A methionine on one helix of the target, a *Dyadobacter* transcriptional regulator of the XRE family, lies where loops from the heavy chain (HC) and light chain (LC) of an antibody Fv converge.

Target sequence: MENLTPTYTVTNDDEYAALIEKVGALMEKDEADTTAEESAEIHAMAEAIMAYEQSIYDIPEPSTLEGILELRRYDMMCEGKDLAETLGISNDELQRIIDGDHWPDVSLLNVIREKLDIPENLVLNHV

Starting Fv: VH: QVQLVQSGAEVKKPGASVKVSCKAFGYTFTKYDIHWVRQAPGQGLEWVGWINPNSGDTNYAQKFQGRVTMTRDTSISTAYMELSRLRSDDTAVYYCARLLKALRMLNIWGQGTMVTVSS VL: DIQMTQSPSSVSASVGDRVTIACRASESVSKWLNWYQQRPGKAPQLLIYAGKFLKSGVPSRFSGSGSGTDFTLTINSLQPEDFATYYCQQSSRDPFTFGGGTKLEIK

All structures are predicted, and every outcome comes from comparing modelled interfaces, not from measurement. Numbering runs sequentially along each chain and follows no antibody scheme. Binder residues are marked HC or LC, and unmarked residues belong to the target. Each mutant is built on and compared with the current lead, initially the starting Fv.

Lysine in place of HC Leu103 is predicted to diminish binding sharply. The leucine, in CDR-H3, rests against Val23 and Met27, whereas the mutant cannot be placed reliably on the target. A charged amine is probably costly to bury on this nonpolar surface.

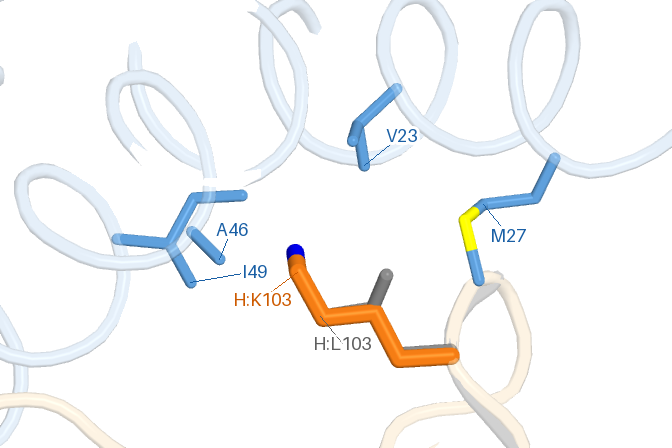
Lysine (orange) in place of HC Leu103 (gray), overlaid on the earlier pose, with target Val23, Met27, Ala46 and Ile49 in blue. Here and below, any dashes link polar atoms that lie close in one sampled model; only those that persist from model to model count as bonds in the text.

With tryptophan in place of HC Leu103, the Fv is predicted to bind far worse. No dependable pose emerges here either. Since tryptophan is hydrophobic, the patch at Val23 and Met27 appears to select for size and shape too.

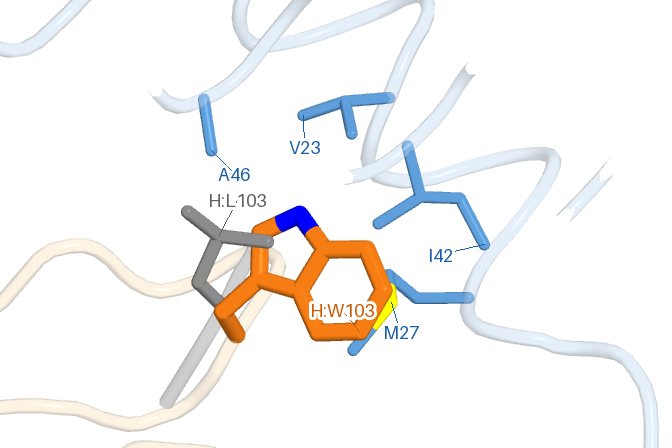
Tryptophan in place of HC Leu103, overlaid on the earlier pose beside Val23, Met27, Ile42 and Ala46.

Asparagine in place of HC Ile108 leaves predicted binding about the same. The isoleucine, at the end of CDR-H3, leans on Glu53, which the asparagine only grazes in a shifted pose.

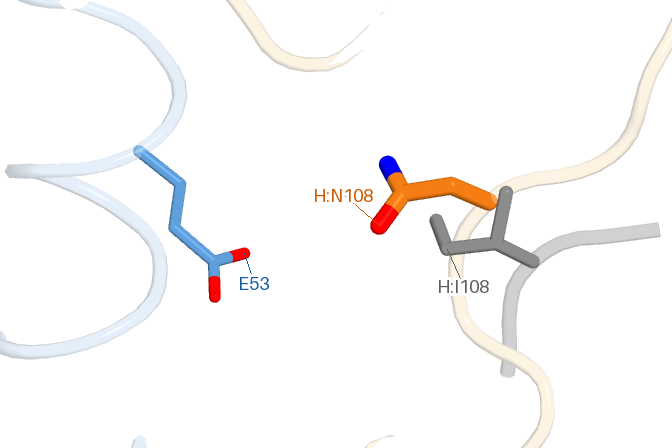
Asparagine in place of HC Ile108, with Glu53.

Valine in place of HC Ile108 is also predicted to be neutral. The pose moves and the shorter side chain loses touch with Glu53, suggesting that this contact contributes little.

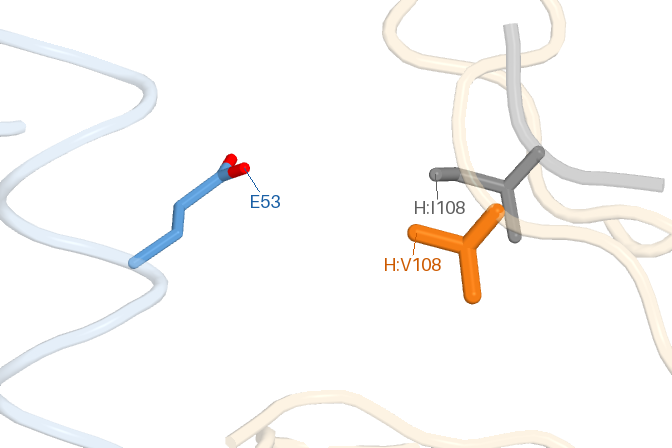
Valine in place of HC Ile108, with Glu53.

Serine in place of HC Thr28 makes no appreciable difference to predicted binding. Although serine retains a hydroxyl, the hydrogen bond from this CDR-H1 position to Asp13 disappears as the Fv shifts. Water may readily replace it.

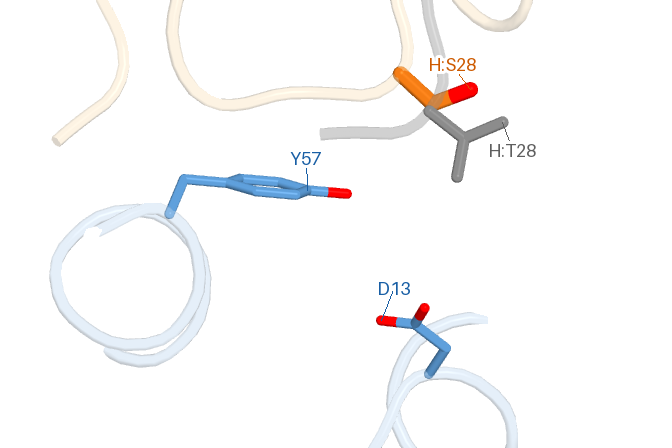
Serine in place of HC Thr28, with Asp13 and Tyr57.

The mutant with arginine in place of HC Gly26 is predicted to bind about as well as the current lead. Where glycine makes no lasting contact, arginine reaches from CDR-H1 to Ile56 and forms a salt bridge with Asp75. As the pose adjusts, HC Tyr32 leaves Ile20 and replaces HC Arg98 in hydrogen bonding to Tyr16, while HC Thr28 releases Asp13. Gains and losses plausibly cancel.

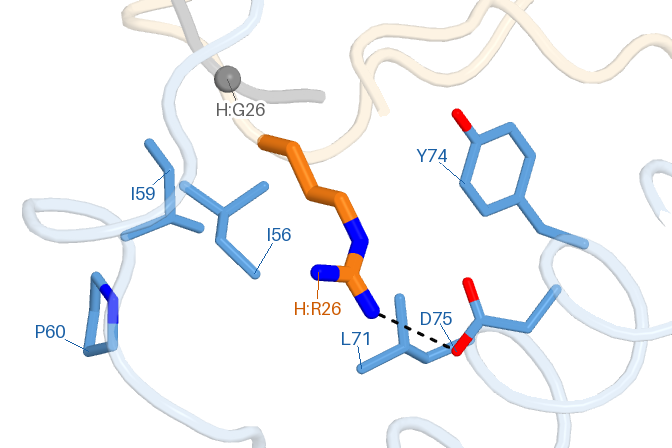
Arginine in place of HC Gly26, with Ile56, Ile59, Tyr74 and Asp75.

Tryptophan in place of HC Met105 is predicted to diminish binding. The flexible CDR-H3 methionine lies against Met50, and a rigid indole may not fit there, although the mutant's placement is too uncertain to tell.

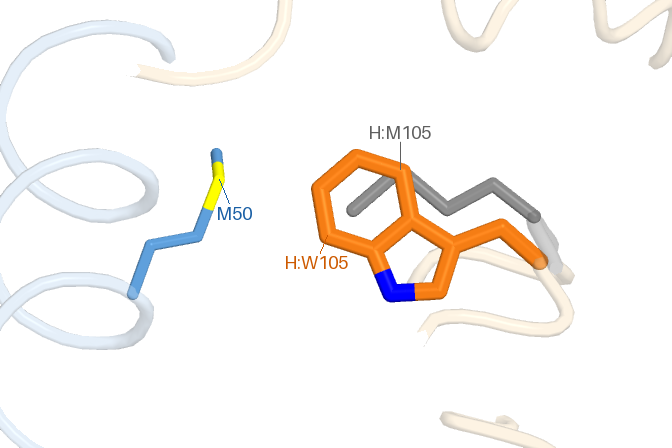
Tryptophan in place of HC Met105, with Met50.

An Fv carrying glutamate in place of LC Phe53 is predicted to bind worse. The CDR-L2 ring covers Ser39, Ile42 and His43, and without it the complex is poorly defined. A carboxylate is presumably a poor substitute for that broad nonpolar face.

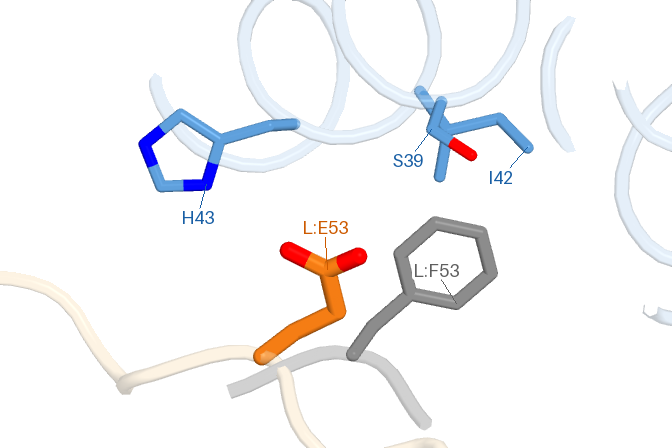
Glutamate in place of LC Phe53, with Ser39, Ile42 and His43.

Leucine in place of LC Lys55 leaves predicted binding essentially unchanged. Both side chains meet Met50 from CDR-L2, so the charge seems dispensable. The shifted pose adds a salt bridge from HC Arg104 to Glu28 and rearranges the contacts at Asp13, Tyr16 and Ile20 as the HC Gly26 swap does, without net benefit.

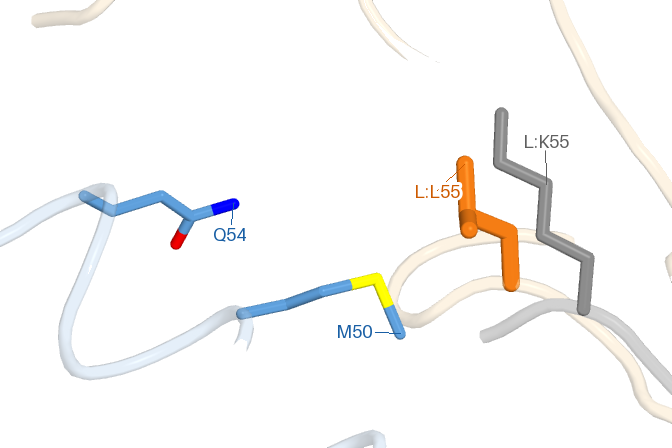
Leucine in place of LC Lys55, with Met50 and Gln54.

Tryptophan in place of LC Ala50 is predicted to diminish binding. This CDR-L2 alanine only brushes Met27, and the mutant has no trustworthy pose. Sparse contact apparently does not mean there is room for a bulky ring.

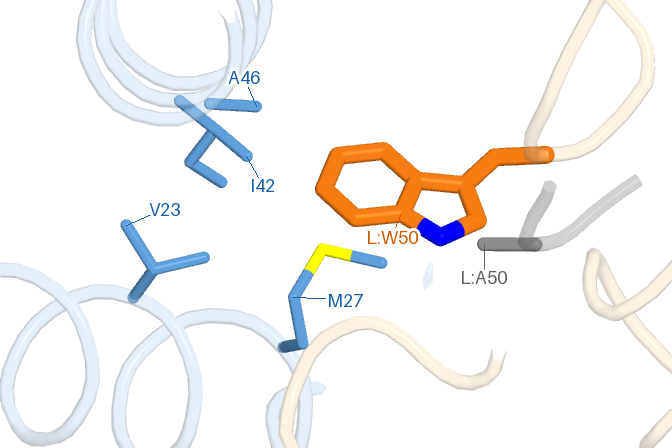
Tryptophan in place of LC Ala50, with Val23, Met27, Ile42 and Ala46.

With aspartate in place of LC Phe53, the mutant is predicted to bind worse. As with glutamate, its position on the target is unresolved, consistent with neither acid replacing the ring's packing around Ile42.

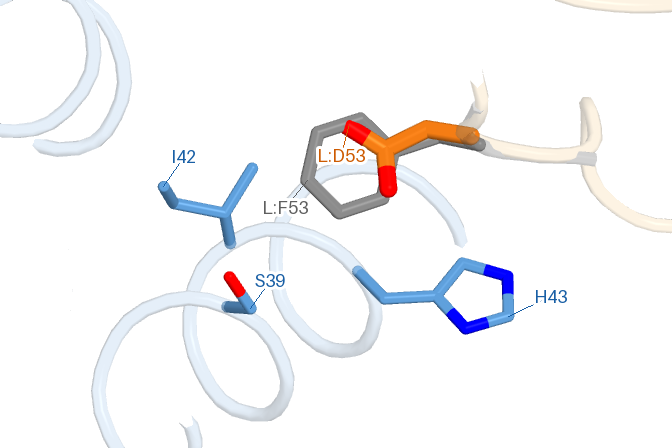
Aspartate in place of LC Phe53, overlaid on the earlier pose beside Ser39, Ile42 and His43.

Proline in place of HC Ala102 is predicted to boost binding, and this mutant becomes the current lead. Proline keeps the contact with Ile20, while a shift in pose brings HC Leu100 against Ile49 and HC Leu103 against Ala46. Its ring restricts the backbone and may hold CDR-H3 in a shape suited to this hydrophobic face. The rearrangement at Asp13, Tyr16 and Ile20 recurs, but it also accompanies neutral swaps and is unlikely to explain the gain.

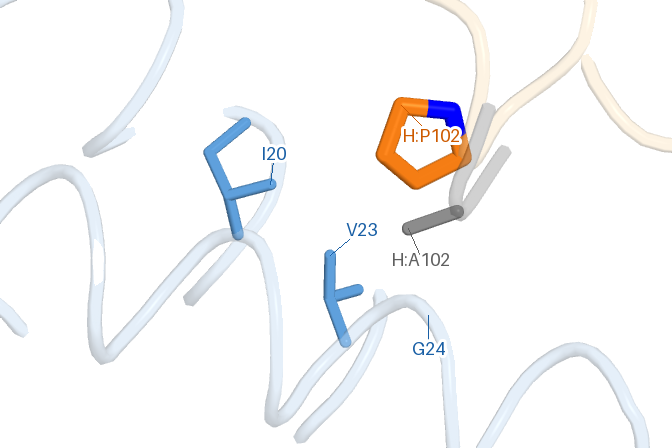
Proline in place of HC Ala102, with Ile20, Val23 and Gly24.

Tyrosine in place of LC Lys55 is predicted to diminish binding. In the current lead, the lysine merely skims Glu47 and Met50. Tyrosine presses on Met50, but the CDR-H3 contacts with Ile49 and Ala46 vanish, and those at Asp13, Tyr16 and Ile20 revert to their starting pattern. Closer local packing may come at the expense of the fit of CDR-H3.

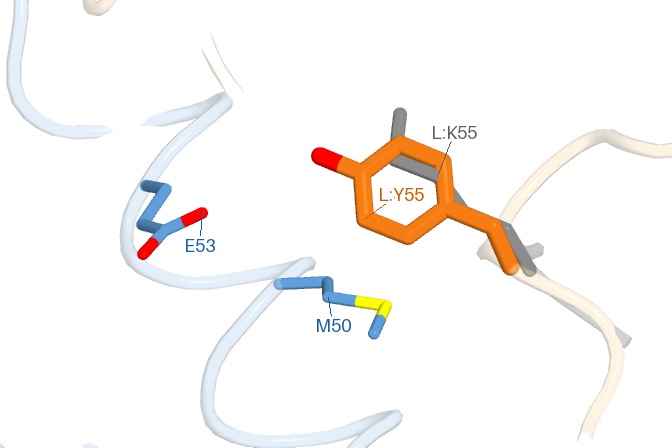
Tyrosine in place of LC Lys55, with Met50 and Glu53 and the earlier binder overlaid on the new pose.

Phenylalanine in place of LC Trp32 has little effect on predicted binding and is not retained. Either CDR-L1 ring sits against Met27, so the smaller aromatic seems sufficient. An added contact between HC Pro102 and Val23 brings no evident advantage.

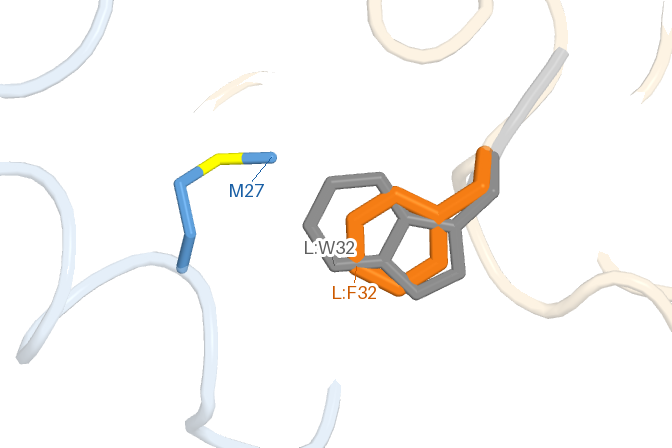
Phenylalanine in place of LC Trp32, with Met27 and the earlier binder overlaid on the new pose.

The mutant with asparagine in place of LC Ser30 is predicted to bind better and becomes the current lead. The CDR-L1 serine has no persistent partner, whereas asparagine hydrogen bonds to the backbone of Glu31. The longer amide side chain probably spans a gap that the hydroxyl cannot.

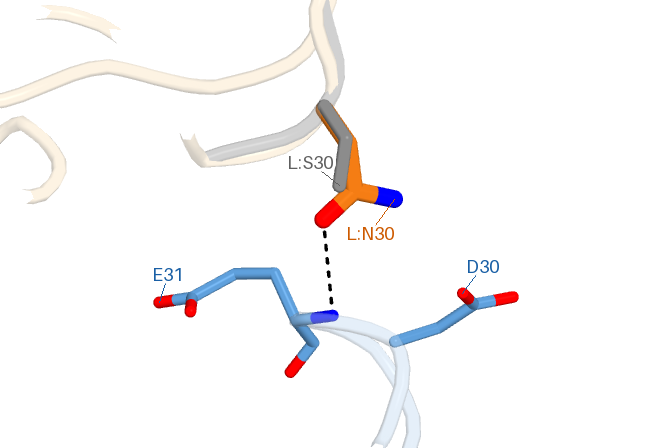
Asparagine in place of LC Ser30, with Asp30 and Glu31 and the earlier binder overlaid on the new pose.

Aspartate in place of HC Lys101 is predicted to boost binding, and the swap is kept. The CDR-H3 lysine has no stable contact, and aspartate scarcely reaches Ile20. HC Pro102 gains packing against Gly24, while HC Leu100 leaves Ile49 and LC Lys42 loses a hydrogen bond to the Cys78 backbone. These contacts do not readily explain the gain, though the charge reversal may alter the loop's preferred shape.

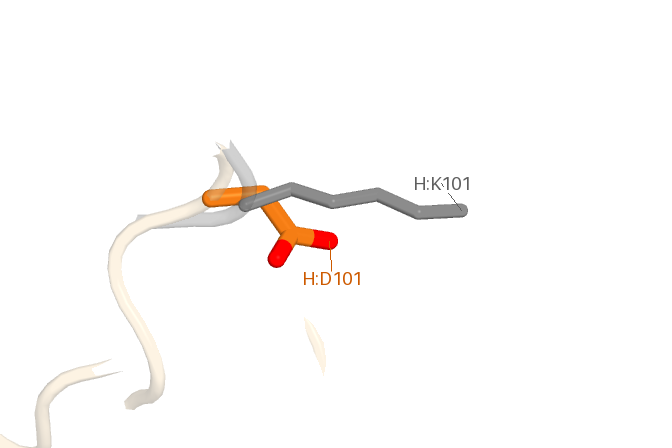
Aspartate in place of HC Lys101, with no target residue near enough to show.

The best design combines HC Asp101, HC Pro102 and LC Asn30. It is predicted to bind far better than the starting Fv, with moderate confidence in the modelled interface.

Final Fv: VH: QVQLVQSGAEVKKPGASVKVSCKAFGYTFTKYDIHWVRQAPGQGLEWVGWINPNSGDTNYAQKFQGRVTMTRDTSISTAYMELSRLRSDDTAVYYCARLLDPLRMLNIWGQGTMVTVSS VL: DIQMTQSPSSVSASVGDRVTIACRASESVNKWLNWYQQRPGKAPQLLIYAGKFLKSGVPSRFSGSGSGTDFTLTINSLQPEDFATYYCQQSSRDPFTFGGGTKLEIK

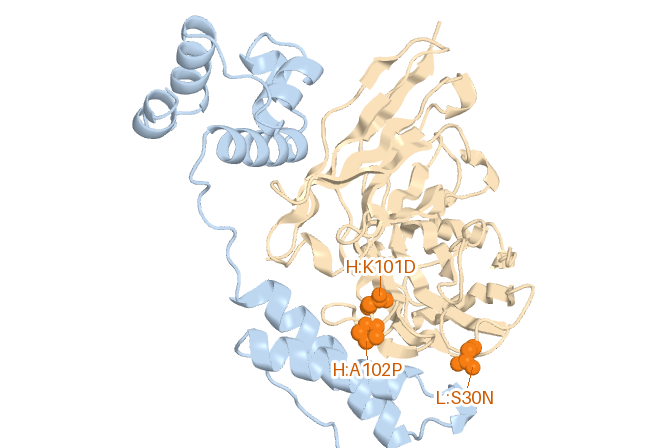
The final complex, with the target pale blue, the binder pale orange and side chains that differ from the start as orange spheres.

The predictions favor a binder that covers the target's hydrophobic helical face with closely fitted side chains. In CDR-H3, this means HC Pro102 against Ile20, Val23 and Gly24, HC Leu103 against Met27 and Ala46, and HC Leu100 and HC Met105 against Met50, with aspartate preferred to lysine at HC 101. The LC supplies aromatic rings: tryptophan or phenylalanine at LC 32 for Met27, and LC Phe53 for Ser39, Ile42 and His43.

Polar contacts surround this core. LC Asn30 reaches the Glu31 backbone, and the modelled salt bridges of HC Arg98 with Glu53, HC Lys23 with Glu70 and LC Lys52 with Glu31 complement the target's acids, although no swap tests those bridges. The predictions disfavor lysine or tryptophan at HC 103 most strongly, and also acids at LC 53, tryptophan at HC 105 or LC 50, and tyrosine at LC 55.